Reading the interface between a nanobody and a bacterial Acyl-CoA protein

A methionine projects from a short helix near the target's C-terminus, offering a flexible, hydrophobic side chain beside a strand and a serine-bearing loop. The target, possibly one domain of a larger protein, is annotated as Acyl-CoA and comes from unclassified Bacteroidota. The binder is a 119-residue nanobody. Every structure and outcome here comes from computational prediction, with no laboratory measurement behind it.

Target sequence: MLNDRQILFGGNILKWMDEVAYITATRLLKQGVVTISVGNINFIKPFGLGDIIELIGNVTKIGSVKVEVSVMAYRESTETGLKEKAACAKFCFAAVDELNVPKRIDMNKIESQ

Starting binder sequence: QVQLVESGGGLVQAGGSLRLSCAASGSFGIVLLVGWYRQAPGKQRELVATIFNDGDTNYADSVKGRFTISRDNAKNTVYLQMNSLKPEDTAVYYCRHLVYRGGRNYDYWGQGTQVTVSS

The predicted pose of the binder on its target:
Amino acid sequence: MLNDRQILFGGNILKWMDEVAYITATRLLKQGVVTISVGNINFIKPFGLGDIIELIGNVTKIGSVKVEVSVMAYRESTETGLKEKAACAKFCFAAVDELNVPKRIDMNKIESQ
Amino acid sequence: QVQLVESGGGLVQAGGSLRLSCAASGSFGIVLLVGWYRQAPGKQRELVATIFNDGDTNYADSVKGRFTISRDNAKNTVYLQMNSLKPEDTAVYYCRHLVYRGGRNYDYWGQGTQVTVSS
């Protein structure tokens, strides 16, 4: 979704970053997670019509029930391939069971990728 | 690559104590957690204790109150203090480091150290 200047709304980018963070966390944990908080949000550059958006999630911290994922969003020119950092945020998730009840992370499910 | 060296195993009488060490070298990513596992003859390997990089810890019910996991970041070493040892604690103990690098998980395991508890 773009605003009246054909610039993607920050809320739409955050939604996609949250989805990437969720995928990153579930691939690590092999368990369900729910978002607890989002922090350190920085919108560095706007995304425009025709830009390629690349979202990269990295696990930065883990505890017995929580995981933090840092997501970096890049914009890439389709003509030059120039890729530059455009947004970042940090997502905190809690591990949950299939009823969304908090659950300790099961270390036996965590495998090498 | 990460290399792990466990030490501190041995023979001890029931009720005694041992302290295992796991020294890591060559790490090139974020160490997310360190786990101690054990495997007794004829049994599957089981998780004993975990220390996460946020400082939180978990223990198997069979060792709660007797074992303590701790970390010395300056020495890049994780310890397992084992008190009130029982014959059923007899096993080979393995150190596991889960490392996150470049969007991927890498598991590193030590070669193991034997702990034998005599009655």
């Amino acid at each position: 979704m773009l605003n009246d200047r054909q610039i993607l709304f920050g809320g739409n980018i955050l939604k996609w970053m949250d989805e990437v963070a969720y995928i990153t966390a579930t691939r690590l944990l092999k368990q369900g997670v729910v978002t607890i908080s989002v922090g350190n949000i920085n919108f560095i550059k706007p995304f425009g019509l025709g830009d390629i958006i690349e979202l990269i999630g990295n696990v930065t911290k883990i505890g017995s029930v929580k995981v933090e994922v840092s997501v970096m969003a890049y914009r890439e020119s389709t003509e030059t391939g120039l890729k530059e950092k455009a947004a970042c945020a940090k997502f905190c998730f809690a591990a949950v069971d299939e009823l969304n009840v908090p659950k300790r992370i099961d270390m036996n499910k965590i495998e090498s990728q | 690559q990460v290399q792990l060296v466990e030490s501190g195993g041995g023979l001890v009488q029931a009720g005694g104590s041992l302290r295992l060490s796991c020294a890591a070298s060559g790490s090139f990513g974020i160490v997310l957690l360190v786990g101690w596992y054990r495997q007794a003859p004829g049994k599957q390997r089981e998780l004993v204790a975990t220390i996460f990089n946020d400082g939180d810890t978990n223990y198997a019910d069979s060792v709660k109150g007797r074992f303590t996991i701790s970390r010395d970041n300056a020495k890049n070493t994780v310890y397992l203090q084992m008190n009130s040892l029982k014959p059923e604690d007899t096993a080979v103990y393995y150190c596991r480091h889960l490392v996150y690098r470049g969007g991927r998980n890498y598991d590193y395991w030590g070669q193991g150290t034997q702990v034998t508890v005599s009655s």

Numbering runs sequentially along each chain, without an antibody scheme. Each candidate is made from and compared with the current lead, initially the starting design. Substitutions always belong to the binder.

Problem 1. In CDR3, binder Asn105 hydrogen-bonds to the backbones of target Glu111 and Gln113. What does N105Y do? Solution. The candidate ranks worse and is dropped. The tyrosine trades those bonds for contact with target Leu28 and Val59, including a bond to the Val59 backbone. Releasing the target's tail may cost more than the ring gains.

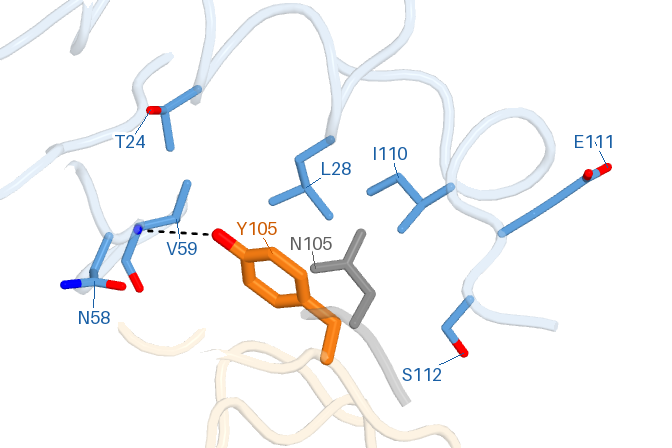
N105Y near target Leu28, Val59 and Glu111, with the old side chain gray, the new one orange and target residues blue. In every panel, a dashed line is a polar contact in that particular model; the text counts only contacts that most of the models share.

Problem 2. Binder Leu33 in CDR1 touches target Met107, while Phe52 in CDR2 covers target Ile62, Gly63, Ser64 and Met107. How does L33Y + F52Y fare? Solution. It is a far poorer predicted binder, with no reliable placement on the target. Added bulk and hydroxyls may disturb this hydrophobic patch, though neither substitution can be blamed individually.

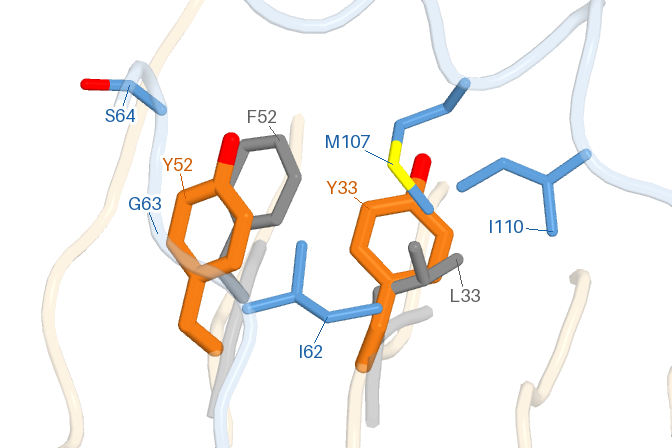
L33Y + F52Y beside target Ile62, Ser64 and Met107.

Problem 3. What if F52S alone replaces that ring over the target's loop and methionine? Solution. This is predicted to be damaging. Serine still touches target Ile62 and bonds to its backbone, but misses Gly63, Ser64 and Met107. A hydrogen bond apparently cannot make up for the broad aromatic surface.

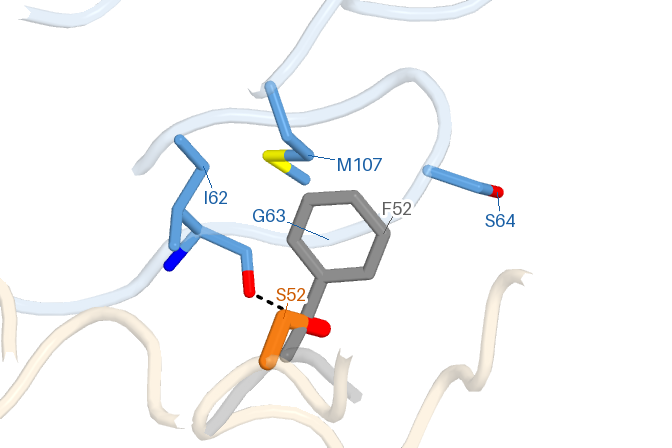
F52S with target Ile62, Gly63, Ser64 and Met107.

Problem 4. In CDR3, binder Arg96 bonds to the backbones of target Met107 and Ile110, and Asn105 holds the target's tail. What follows from R96K + N105D? Solution. The pair ranks far worse, and its docking is uncertain. Lysine lacks arginine's spread of hydrogen-bond donors, and aspartate brings negative charge near target Glu111. Either could be responsible.

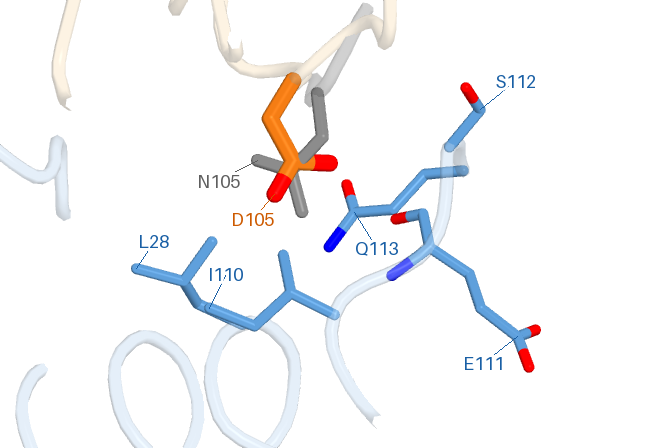
N105D laid onto the earlier design's pose, near target Glu111 and Gln113.

Problem 5. Binder Asn53 in CDR2 bonds to the backbones of target Thr60 and Ile62 and lies against Lys61. What is the effect of N53T? Solution. This single substitution is predicted to be severely damaging, leaving no dependable model of the complex. Asparagine's amide both donates and accepts hydrogen bonds, and the shorter, branched threonine probably cannot match that along the strand edge.

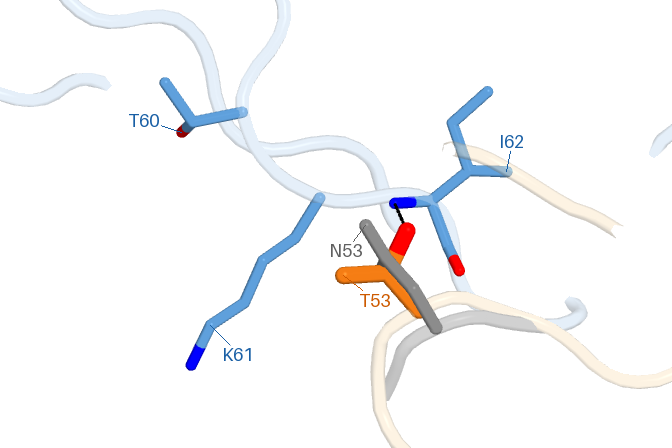
N53T alongside target Thr60, Lys61 and Ile62.

Problem 6. In CDR2, binder Asp56 bonds to the side chain and backbone of target Ser64, and binder Asn58 bonds to target Arg104. Where does D56Y + N58D rank? Solution. It ranks far worse, without a convincing bound arrangement. Aspartate might seem to suit an arginine, but tyrosine removes a compact partner for the serine. The two effects cannot be separated.

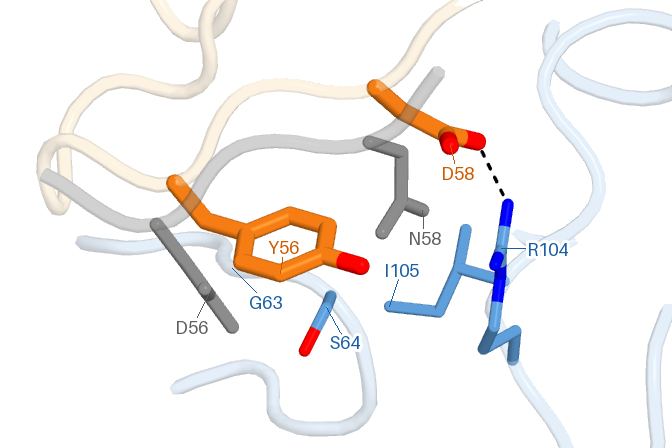
D56Y + N58D near target Ser64 and Arg104.

Problem 7. Binder Asp107 in CDR3 has a backbone hydrogen bond with target Ser112. What does D107V bring? Solution. A better predicted binder results, and it becomes the current lead. Valine keeps the bond and rests against target Glu111. Binder Leu33 now reaches target Ile62, and framework Tyr37 bonds to target Asn108. Removing a negative charge beside the glutamate plausibly helps.

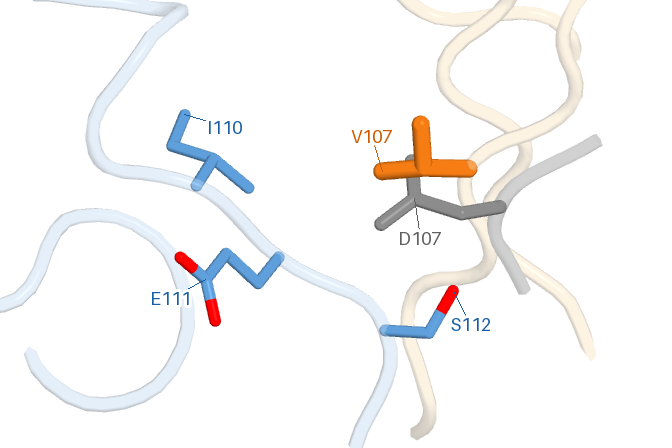
D107V next to target Ile110, Glu111 and Ser112.

Problem 8. Binder Tyr100 in CDR3 lies against target Asn58 and Val59. How does Y100L compare? Solution. It is predicted to be advantageous and joins D107V in the current lead. Leucine contacts target Asn58 and Thr60, and binder Leu32 also reaches Thr60, although binder Asn105 loses its bond to target Glu111. The smaller side chain may let the binder settle against the strand.

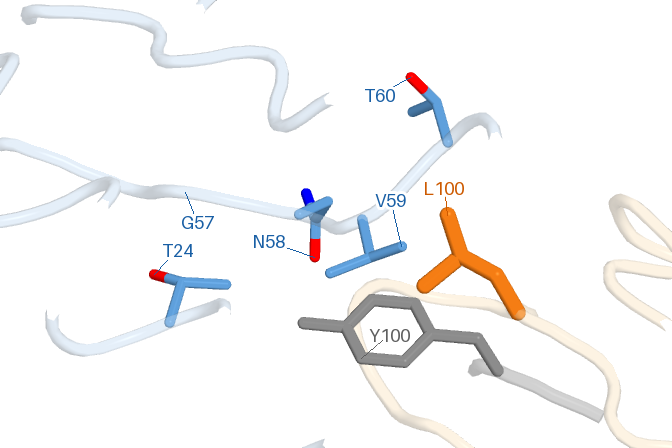
Y100L facing target Asn58, Val59 and Thr60.

Problem 9. In the current lead, binder Asn58 only grazes target Ser64 and Arg104. Does N58Q make a difference? Solution. It ranks about the same and is not kept. The longer amide meets both residues more fully, but binder Asp56 loses its packing against target Ser64, so the changes may cancel.

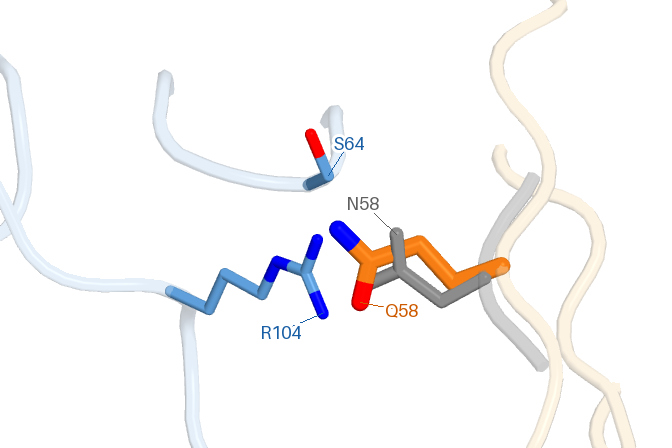
N58Q with target Ser64 and Arg104.

Problem 10. Binder Val107 touches target Glu111 and bonds through its backbone to target Ser112. What happens with V107N? Solution. The substitution is predicted to be tolerated, with no gain, so valine stays. Asparagine keeps the Ser112 bond and adds one to the backbone of target Ile110, while binder Tyr37 loses its bond to target Asn108. Being uncharged seems to matter more here than being hydrophobic.

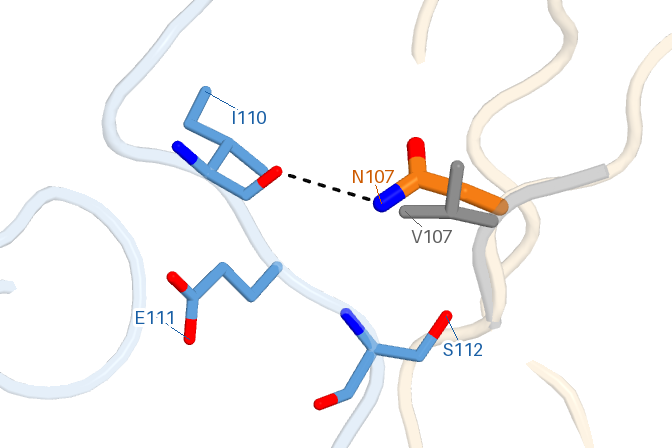
V107N beside target Ile110, Glu111 and Ser112.

Problem 11. Binder Gly35, at the end of CDR1, makes no consistent contact with the target. What does G35F do? Solution. The candidate ranks far worse and cannot be placed with confidence. No lost contact explains this. A phenyl ring may crowd nearby binder side chains or take the space that target Met107 needs.

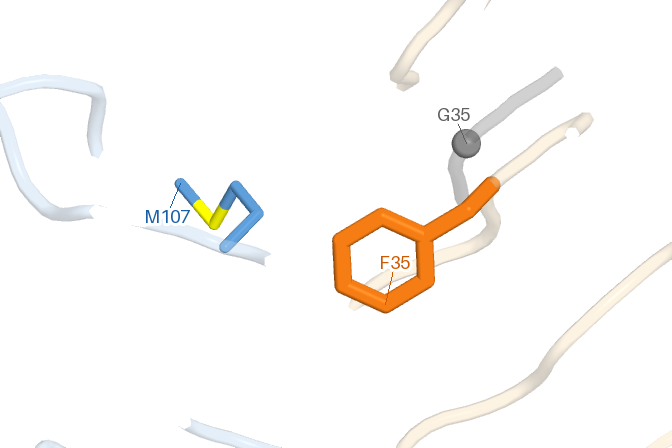
G35F near target Met107.

Problem 12. In CDR3, binder Gly103 brushes target Asn58, while Asn105 now touches target Leu28 and Gln113 and pairs with the Gln113 backbone. How does G103N + N105Y fare? Solution. It ranks higher, and both substitutions enter the current lead. Binder Asn103 bonds to target Asn58. Tyr105 contacts target Leu28, Val59 and Gln113, bonding to the backbones of the last two. Unlike in the first candidate, tyrosine reaches the strand while keeping hold of the tail. That may explain the reversal, but the background has also changed, and neither substitution earns sole credit.

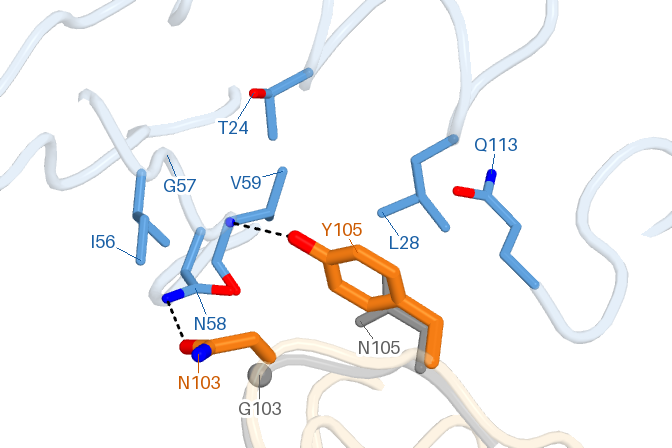
G103N + N105Y among target Leu28, Asn58, Val59 and Gln113.

Problem 13. Binder Thr50 in CDR2 sits against target Met107. What comes of T50S? Solution. The ranking is essentially unchanged, and threonine is retained. Serine scarcely reaches the methionine, and binder Arg96 also stops packing against it. Other binder residues around it may make the missing methyl group dispensable.

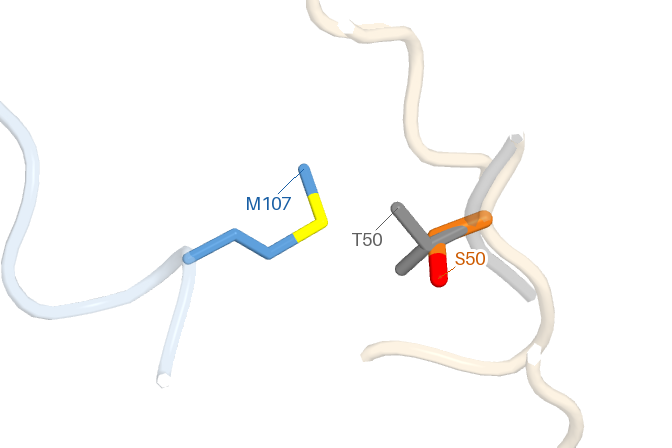
T50S beside target Met107.

Problem 14. Binder Asn53 bonds to the backbones of target Thr60 and Ile62, while Asp56 touches target Gly63 and bonds to Ser64. What does N53D + D56N do? Solution. Despite preserving net charge, the exchange is predicted to be highly damaging, and no trustworthy complex emerges. Position 53 loses its side-chain donor and position 56 its carboxylate. The placement of these groups probably matters, though their separate roles remain unresolved.

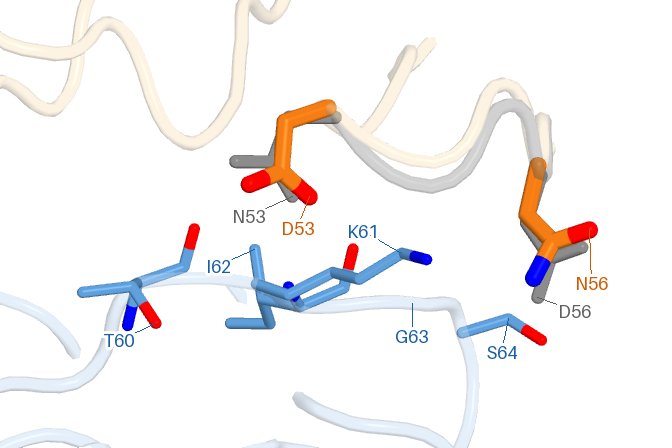
N53D + D56N laid onto the earlier design's pose, along target Thr60 through Ser64.

Problem 15. Binder Val107 still meets target Glu111 and Ser112. How does V107D behave in this background? Solution. It is a poorer predicted binder, so valine remains. Aspartate makes only glancing contact with target Ile110 and Glu111, and binder Tyr37 lets go of target Met107 and Asn108. Charge repulsion would fit all the results here, since valine and asparagine perform alike.

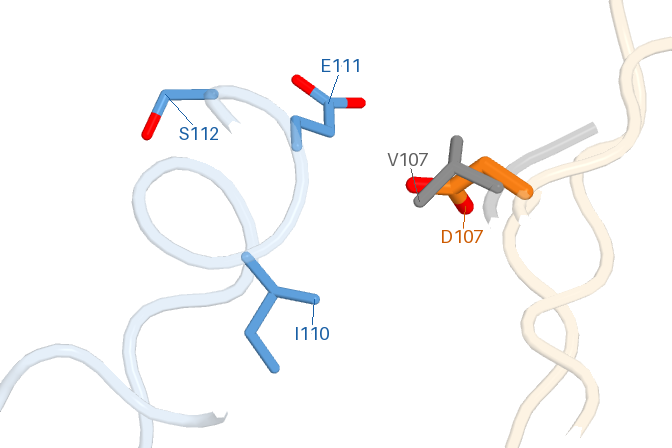
V107D near target Ile110, Glu111 and Ser112.

Problem 16. Binder Asn103 bonds to target Asn58, and Tyr105 spans target Leu28, Val59 and Gln113. Where does N103W + Y105L land? Solution. It ranks far lower, with its position on the target unresolved. Tryptophan may be too bulky, and leucine has no hydroxyl to offer the target's backbone. Either or both could account for the drop.

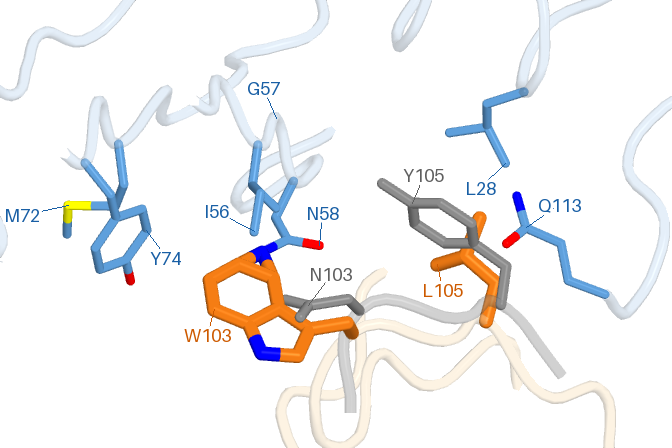
N103W + Y105L near target Leu28, Asn58 and Gln113.

Problem 17. Binder Leu100 rests on target Asn58. What is the result of L100V? Solution. The candidate ranks lower and is set aside. Valine only skims target Asn58 and Val59, and binder Tyr37 and Arg96 lose their packing on target Met107. Since leucine also outranks tyrosine, an intermediate reach seems to suit this spot.

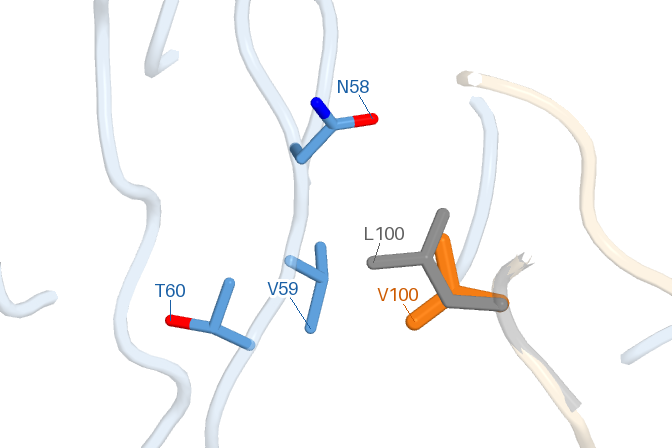
L100V facing target Asn58, Val59 and Thr60.

Problem 18. Binder Arg96 lies against target Met107 and bonds to its backbone and that of Ile110, while Asn103 bonds to target Asn58. How does R96N + N103S compare? Solution. It is a much poorer predicted binder, lacking a credible docked structure. Both side chains shorten and may fall short of their partners. Arg96 looks important, but it is never replaced alone.

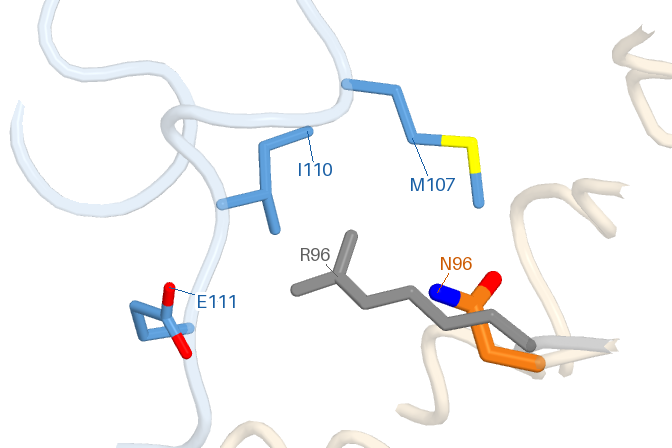
R96N laid onto the earlier design's pose, near target Met107, Ile110 and Glu111.

Problem 19. Binder Tyr106 in CDR3 makes only slight contact with target Ser112. What does Y106N change? Solution. It is predicted to be neutral and is not adopted. Asparagine's contact with the serine is equally faint, suggesting that this side chain contributes little to the interface.

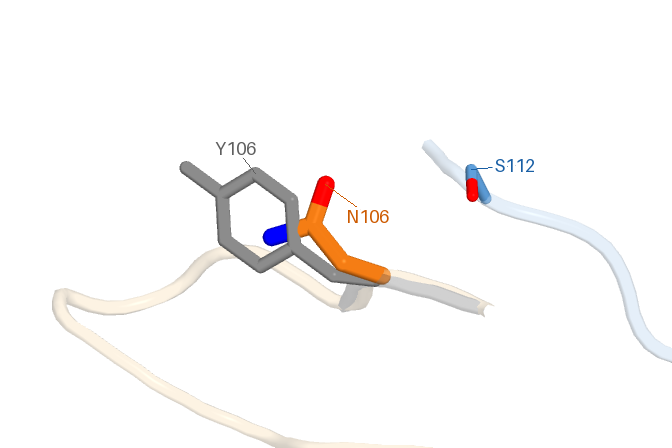
Y106N near target Ser112.

The best design overall is candidate 12, carrying Y100L + G103N + N105Y + D107V, all in CDR3. It ranks far better than the start, and its interface is modelled with confidence.

Final binder sequence: QVQLVESGGGLVQAGGSLRLSCAASGSFGIVLLVGWYRQAPGKQRELVATIFNDGDTNYADSVKGRFTISRDNAKNTVYLQMNSLKPEDTAVYYCRHLVLRGNRYYVYWGQGTQVTVSS

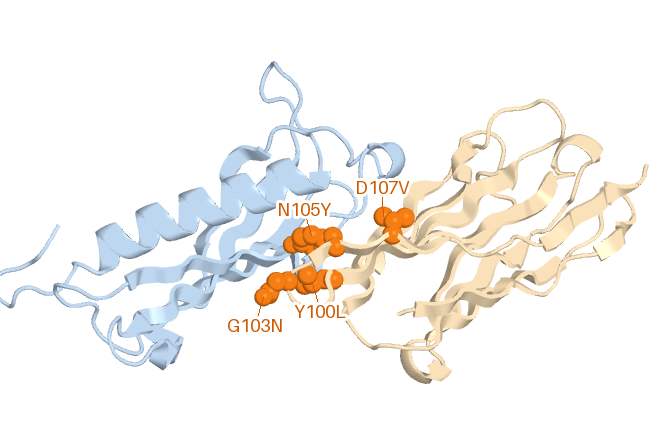
The final complex, with the target pale blue, the binder pale orange and the side chains that differ from the start as orange spheres.

Along the target's strand and loop, from Thr60 to Ser64, the predictions favor keeping the binder's CDR2 chemistry: a phenyl ring at 52 and an asparagine at 53 to bond with the backbone. Binder Asp56 pairs with target Ser64, though the evidence for it comes only from double substitutions. Around target Met107, they favor retaining binder Leu33, Tyr37, Leu47 and Arg96, whose long side chain reaches the target's backbone, and leaving Gly35 small.

Elsewhere in CDR3, the predictions favor leucine at 100, a hydrogen-bonding Asn103 together with a Tyr105 that bridges strand and tail, and an uncharged valine or asparagine at 107. Binder positions 50, 58 and 106 accept the replacements tried. They argue against negative charge beside target Glu111, bulk at binder position 35, shortening the side chains at binder positions 52, 53 and 100, and assuming that a substitution behaves alike in every background.